The target was a CULT domain-containing protein from a Gammaproteobacteria bacterium.

Target sequence: MADVLDKTTRETLDPKLKDLIEPSDRPRKGYLYCATCEHVIGHVADRIEVMGAHEHAMTNPYGVTHRFACYAEAPGVDVHGGPNAADTWFPGFSWRLAYCEGCGRHMGWVFERATDSFCGLIVSQIRTE

Starting nanobody binder, numbered sequentially along the chain: QVQLQESGGGLVQAGGSLRLSCAASGITISGNSIAWYRQTPGKQRERIAIILSSGKIHYVDSVKGRFTISRDDAKNTMYLQMNSLIPEDTAVYYCNLLKEEYLGEREFWGRGTQVTVSS

Predicted complex (target, then binder):
Amino acid sequence: MADVLDKTTRETLDPKLKDLIEPSDRPRKGYLYCATCEHVIGHVADRIEVMGAHEHAMTNPYGVTHRFACYAEAPGVDVHGGPNAADTWFPGFSWRLAYCEGCGRHMGWVFERATDSFCGLIVSQIRTE
Amino acid sequence: QVQLQESGGGLVQAGGSLRLSCAASGITISGNSIAWYRQTPGKQRERIAIILSSGKIHYVDSVKGRFTISRDDAKNTMYLQMNSLIPEDTAVYYCNLLKEEYLGEREFWGRGTQVTVSS
Repeated sequence: MADVLDKTTRETLDPKLKDLIEPSDRPRKGYLYCATCEHVIGHVADRIEVMGAHEHAMTNPYGVTHRFACYAEAPGVDVHGGPNAADTWFPGFSWRLAYCEGCGRHMGWVFERATDSFCGLIVSQIRTE
Repeated sequence: QVQLQESGGGLVQAGGSLRLSCAASGITISGNSIAWYRQTPGKQRERIAIILSSGKIHYVDSVKGRFTISRDDAKNTMYLQMNSLIPEDTAVYYCNLLKEEYLGEREFWGRGTQVTVSS
């Protein structure tokens, strides 16, 4: 039995049961931390593939290439403003910059559309164990 | 052209206070994130305070409760109030403006102002 539930199974769980299988009794294993302030950002159990990959390297219009990993959610980030479709890397999704709730460091993006969303977390800005 | 200019640095005794100012020209601070950094010789710049474009404020632990970041959008100026200063606060202080564009942030920097805290 994998410790990482597939997205479909995890997303259909009763919310009360979902709380029981999320981190209440887990050791620190599997958490994602802000590399700067060690605030808990998310968990490896939320990893997903988007456009066929967990990780992407994408270049923004400033010419900066970010390597990021995709997650269904990242509870430890904060977003602001309305979604922006300009220059999006994922067709059909708008983006908002995502920041660490603990220190305000740029952590990546929330990509969203009417039916769903996901998070891209910059690999160098997160630390596992 | 964008310019950020810090002022208000100097020599102060431990336990004292200083207020740093940073005037911006060529760009407005309203709607953008603003921050203060400091740097001691031989170390990387450390961000010590930020006001995000949302208005949310963060401080590093070493300055919480002692330093206050603020801004006056009408004067296009950001501030750092520094209280209960200790010798470890001695550094060059830089203001920083972050404009959110193009799946990222563009940064603008001041030239820095020296703060020296004597015991």

All structures and outcomes here were computed rather than measured, so experiments might show different effects on binding.

## Round 1: position 56

The first change was K to T at position 56, in the binder's CDR2 loop, where the lysine formed a salt bridge with target D78. The variant ranked lower, and the starting design remained the current lead. No reliable bound structure emerged, but a short, neutral threonine probably could not replace the charge pairing.

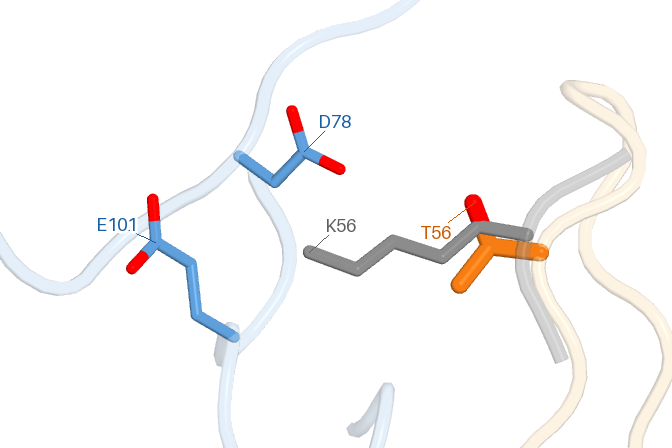
K to T at position 56, with the old side chain in gray, the new one in orange, and target D78 and E101 in blue. The close-ups each come from a single predicted structure, whose polar contacts are dashed; the discussion ignores those that don't recur across predictions.

## Round 2: position 106

In CDR3, R to N at position 106 replaced an arginine that rested against target Y62. The change was computed to be strongly unfavorable and was dropped. The variant could not be placed on the target with confidence. Asparagine may have lacked the reach and positive charge that suit arginine to an aromatic ring.

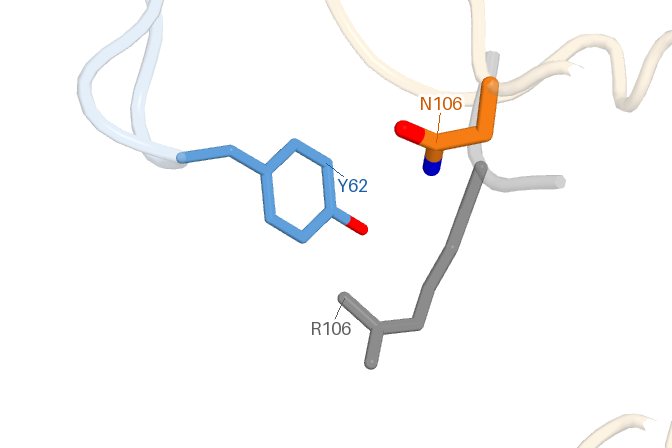
R to N at position 106, shown with target Y62.

## Round 3: position 103

Binder L103 lay against target D87, W89 and W95 and made a backbone hydrogen bond to target W109. With L to E at position 103, the design ranked far lower, so leucine stayed. How the variant would sit was uncertain, but a carboxylate was likely a poor match for a tryptophan-lined pocket with an aspartate beside it.

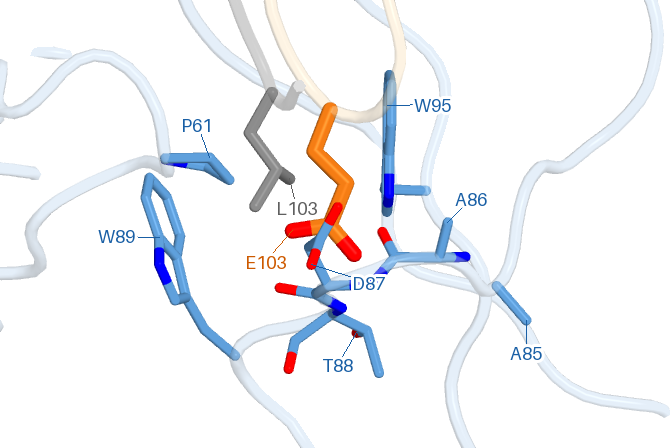
L to E at position 103, overlaid on the earlier design's pose, with target residues including D87, W89 and W95.

## Round 4: position 100

The change of E to V at position 100 removed a CDR3 glutamate that touched target L97 and hydrogen-bonded to target Y99. It was computed to be unfavorable and was not kept. The new contacts could not be established, although valine's inability to form a side-chain hydrogen bond offered a plausible explanation.

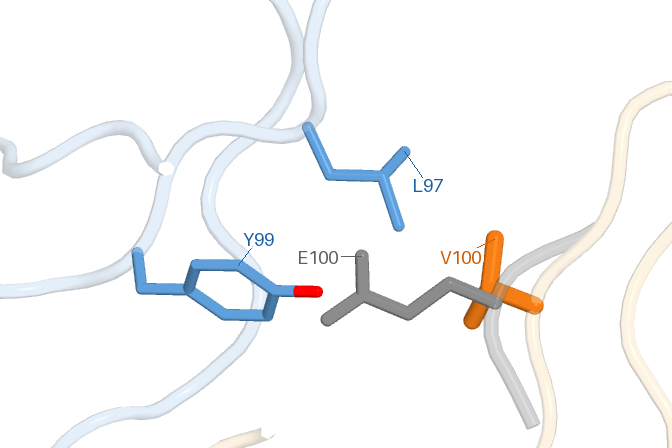
E to V at position 100, superimposed on the earlier design's pose beside target L97 and Y99.

## Round 5: position 54

Binder S54, in CDR2, leaned on target H80 and formed a hydrogen bond with it. After S to G at position 54, the ranking was essentially unchanged, and the current lead was retained. Glycine only grazed H80, which suggested that the serine's interaction contributed little.

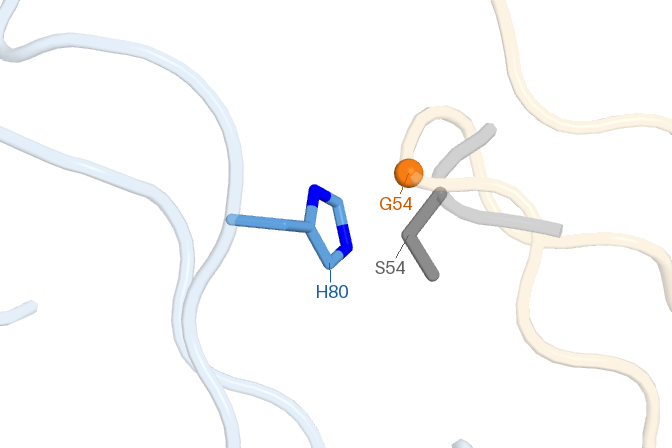
S to G at position 54, next to target H80.

## Round 6: position 105

E to I at position 105 replaced another CDR3 glutamate hydrogen-bonded to target Y99. The modelled interface improved greatly, and the variant became the current lead. Isoleucine packed against target Y99 and H106. Covering these rings with a nonpolar side chain was probably worth more than a hydrogen bond from a charged group that is costly to remove from water.

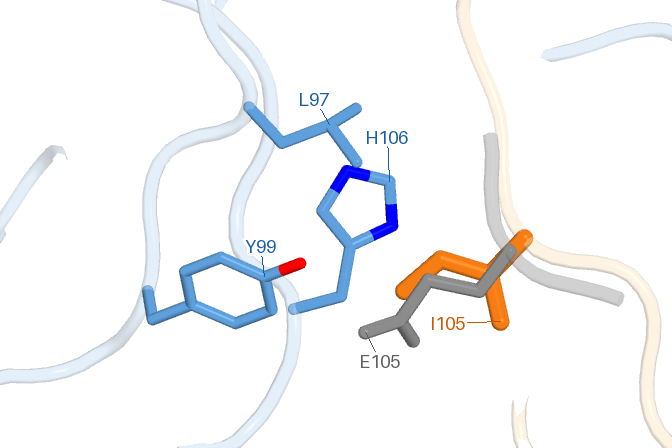
E to I at position 105, among target L97, Y99 and H106.

## Round 7: positions 101 and 103

This round combined E to Q at position 101 with L to F at position 103. In the current lead, binder E101 touched target Y62, while L103 contacted target D87, T88, W89 and W95 and made a backbone hydrogen bond to target N60. The pair ranked far lower, and neither change was kept.

Q101 stayed against Y62 and hydrogen-bonded to it. F103 retained the leucine's packing partners, also reached target W109 and F111, and moved its backbone hydrogen bond to W109. Elsewhere, binder K56 gained packing against target D78, and binder Y102 a backbone hydrogen bond to target N60. These added contacts did not explain the result. Crowding by phenylalanine or loss of the glutamate's charge might have been responsible, but the effects could not be separated.

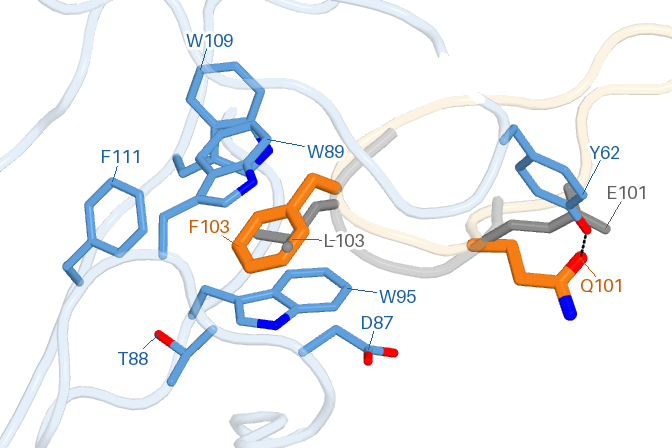
E to Q at position 101 and L to F at position 103, with target Y62, D87, T88, W89, W95, W109 and F111.

## Round 8: position 102

Y to G at position 102 removed a CDR3 ring that lay against target P61, A86 and W95. The change was computed to be favorable and was carried forward. Binder G102 made a backbone hydrogen bond to target N60. Glycine tolerates backbone angles that other residues resist, so it may have let the loop settle in a way that outweighed the lost packing.

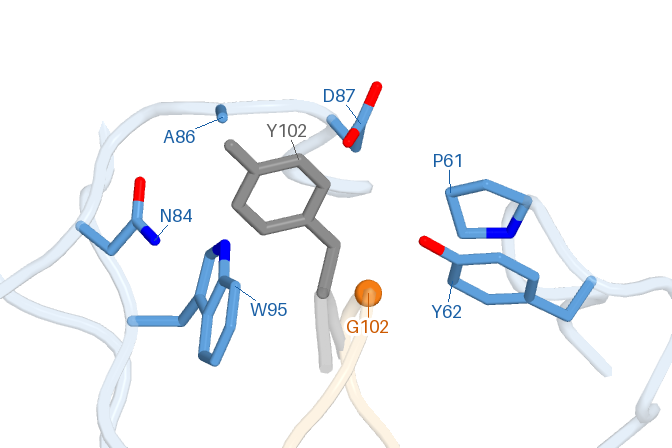
Y to G at position 102, with target residues including P61, A86 and W95.

## Round 9: position 58

In CDR2, binder H58 touched target C103 and hydrogen-bonded to the backbone of target G102. With H to F at position 58, the design ranked higher and took over as the current lead. Phenylalanine lost the hydrogen bond but spread across target E101, G102, C103 and G104. This glycine-rich loop likely offered a flat surface suited to a larger, less polar ring.

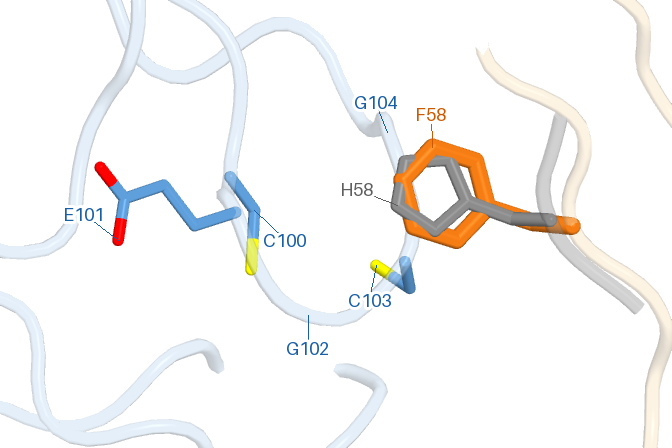
H to F at position 58, beside the target segment from C100 to G104.

## Round 10: position 105

I to V at position 105 trimmed a side chain that by now contacted target L97, Y99 and H106. The modelled interface deteriorated, and isoleucine was retained. Valine reached only H106. Taken with the earlier glutamate, this suggested that the site favored a side chain both nonpolar and long enough to span the patch.

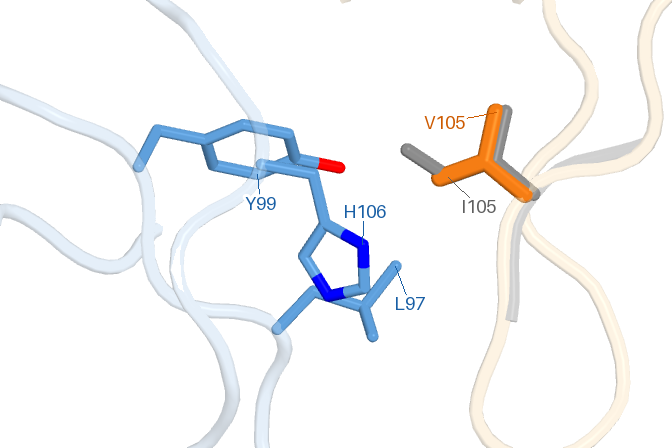
I to V at position 105, shown with target L97, Y99 and H106.

## Round 11: position 104

Binder G104 made only glancing contact with target N60 and L97. G to D at position 104 was computed to be about neutral, leaving the current lead in place. The aspartate hydrogen-bonded to target N60 and H66 and rested against H66, while binder L103 gained contact with target F111. The cost of stripping water from the carboxylate, or of losing glycine's flexibility, may have offset these gains.

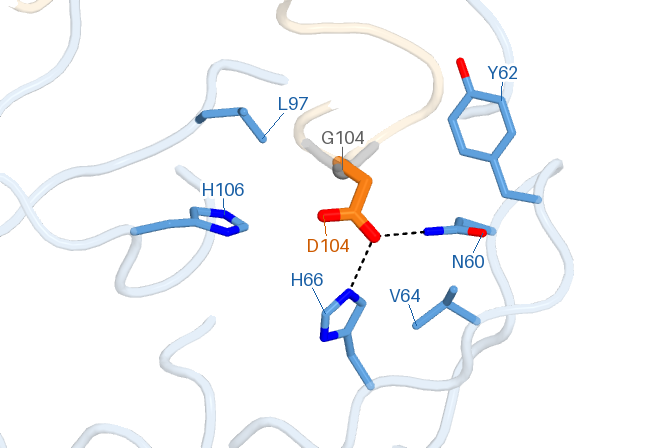
G to D at position 104, with target residues including N60, H66 and L97.

## Round 12: position 58

F to K at position 58 replaced the ring covering the target loop from E101 to G104. The modelled interface deteriorated sharply, and the change was discarded. Lysine formed a salt bridge with target D78, hydrogen-bonded to the backbone of target E101 and touched target C103. Polar links from a flexible chain apparently could not make up for the ring's broad coverage.

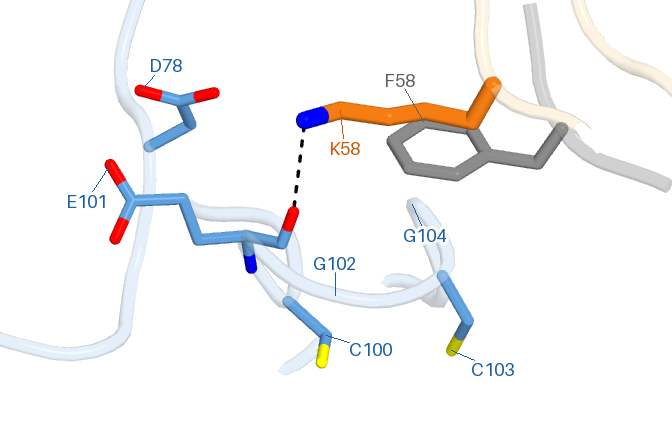
F to K at position 58, with target D78 and the target segment from C100 to G104.

## Round 13: position 52

Binder L52, in CDR2, sat against target Y99. The variant with L to I at position 52 ranked far lower and was set aside. Isoleucine contacted target G104 instead of Y99. It matches leucine in size but branches closer to the backbone, so the loss probably reflected shape.

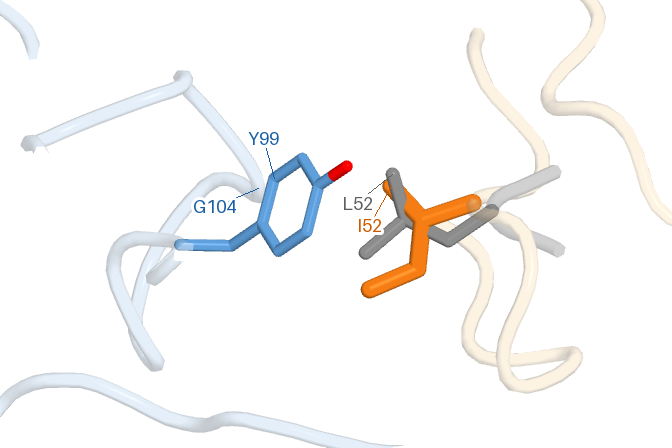
L to I at position 52, near target Y99 and G104.

## Round 14: position 52

L to H at position 52 exchanged the same leucine, packed against target Y99, for a ring. This was computed to be highly unfavorable, and leucine again stayed. Histidine still touched Y99, so the contacts alone did not account for the result. With isoleucine also disfavored, the position seemed to depend on both leucine's shape and its nonpolar character.

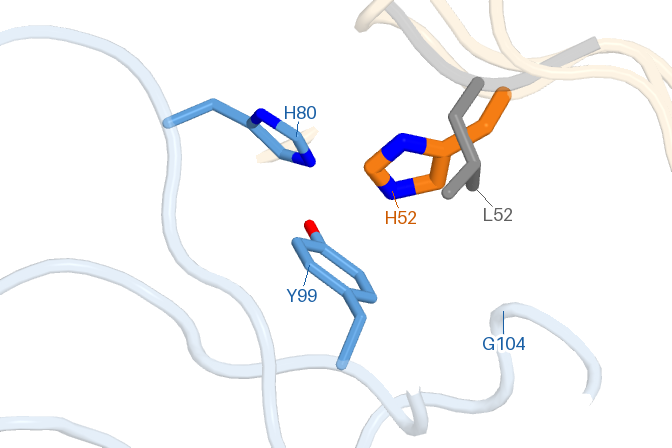
L to H at position 52, with target H80, Y99 and G104.

## Round 15: positions 104 and 107

G to D at position 104 was paired with E to H at position 107. Binder G104 brushed target N60 and L97, and E107, also in CDR3, had no consistent contact with the target. The modelled interface improved, and both changes entered the current lead.

D104 again hydrogen-bonded to target N60 and H66, whereas H107 found no stable partner on the target. Because D104 alone had been about neutral in the same lead, the gain appeared to require H107, either by itself or together with D104. Contacts did not reveal why, though removing the glutamate may have balanced the added negative charge.

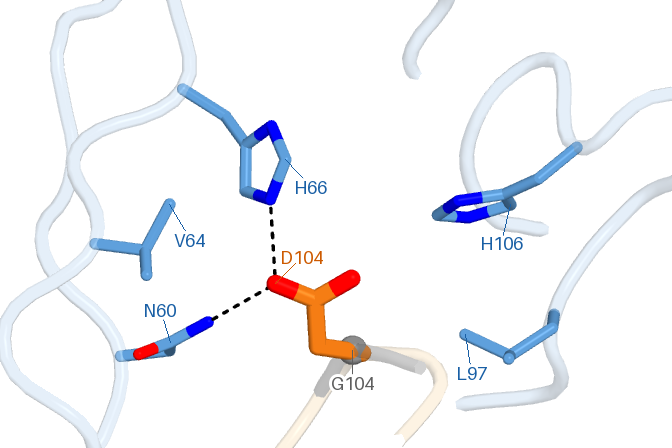
G to D at position 104, shown with target N60, V64, H66, L97 and H106.

## Round 16: position 103

L to N at position 103 altered the residue nestled against target D87, W89 and W95, with its backbone hydrogen bond to target W109. The design ranked much lower and was not carried forward. Asparagine preserved that bond and the tryptophan contacts but lost D87, and binder E100 stopped packing against target Y99. As with glutamate, a polar side chain probably suited this aromatic pocket poorly.

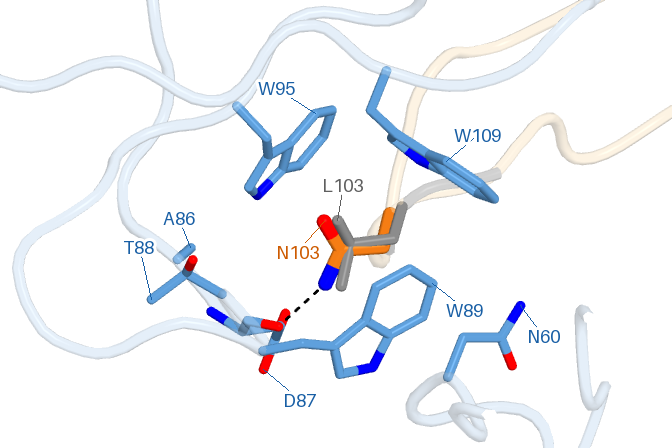
L to N at position 103, with target residues including D87, W89, W95 and W109.

## Round 17: position 58

F to Y at position 58 added a hydroxyl to the ring lying across target E101 to G104. The ranking hardly moved, and the current lead kept phenylalanine. Tyrosine covered the same stretch and hydrogen-bonded to the backbone of target E101, while binder R106 picked up contact with target Y62. The shared benzene ring therefore seemed to matter more than the extra hydrogen bond.

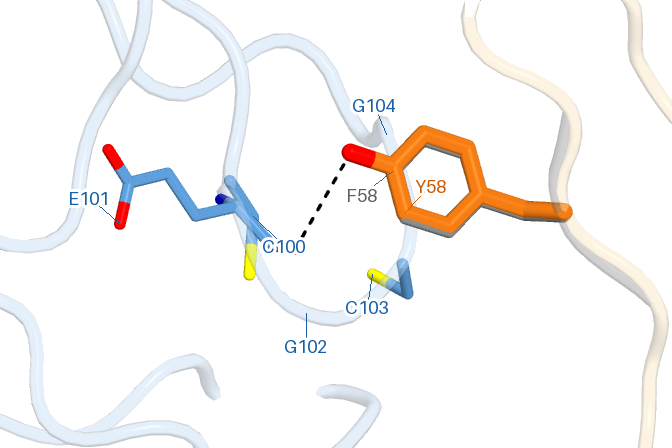
F to Y at position 58, alongside target C100 to G104.

## The final design and what the predictions favored

The best design was the one from round 15, which ranked far higher than the start and had a confidently predicted interface. It carried H to F at position 58, Y to G at position 102, G to D at position 104, E to I at position 105 and E to H at position 107.

Final sequence: QVQLQESGGGLVQAGGSLRLSCAASGITISGNSIAWYRQTPGKQRERIAIILSSGKIFYVDSVKGRFTISRDDAKNTMYLQMNSLIPEDTAVYYCNLLKEEGLDIRHFWGRGTQVTVSS

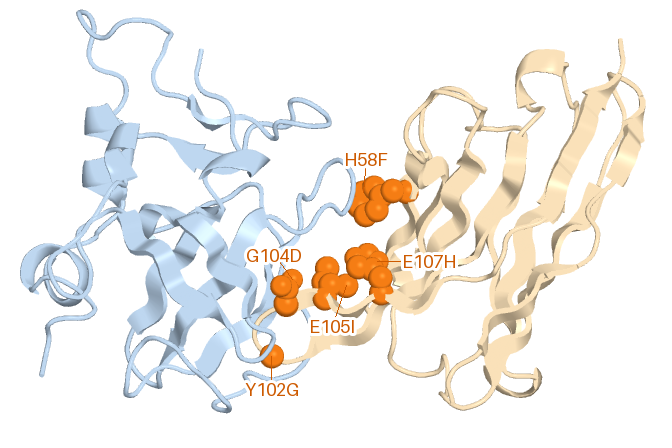
The whole final complex, with the target in pale blue, the binder in pale orange and side chains that differ from the start as orange spheres.

Above all, the predictions favored well-fitted nonpolar side chains on the binder: leucine at 103 against target W89 and W95, isoleucine at 105 across target L97, Y99 and H106, leucine at 52 on target Y99, and phenylalanine or tyrosine at 58 over the target loop from E101 to G104. Around these, they favored keeping binder K56 paired with target D78 and binder E100 hydrogen-bonded to target Y99. Binder R106 was strongly preferred to asparagine, although its contact with target Y62 did not persist in the final design. Glycine was favored at binder position 102, as was D104 together with H107, while position 54 accepted serine or glycine.

The predictions argued against polar side chains at binder position 103, glutamate or the shorter valine at 105, isoleucine or histidine at 52, lysine at 58, and the combination of Q101 and F103. Extra hydrogen bonds or salt bridges did not reliably strengthen predicted binding, and were best avoided where they came at the cost of nonpolar packing at these key positions.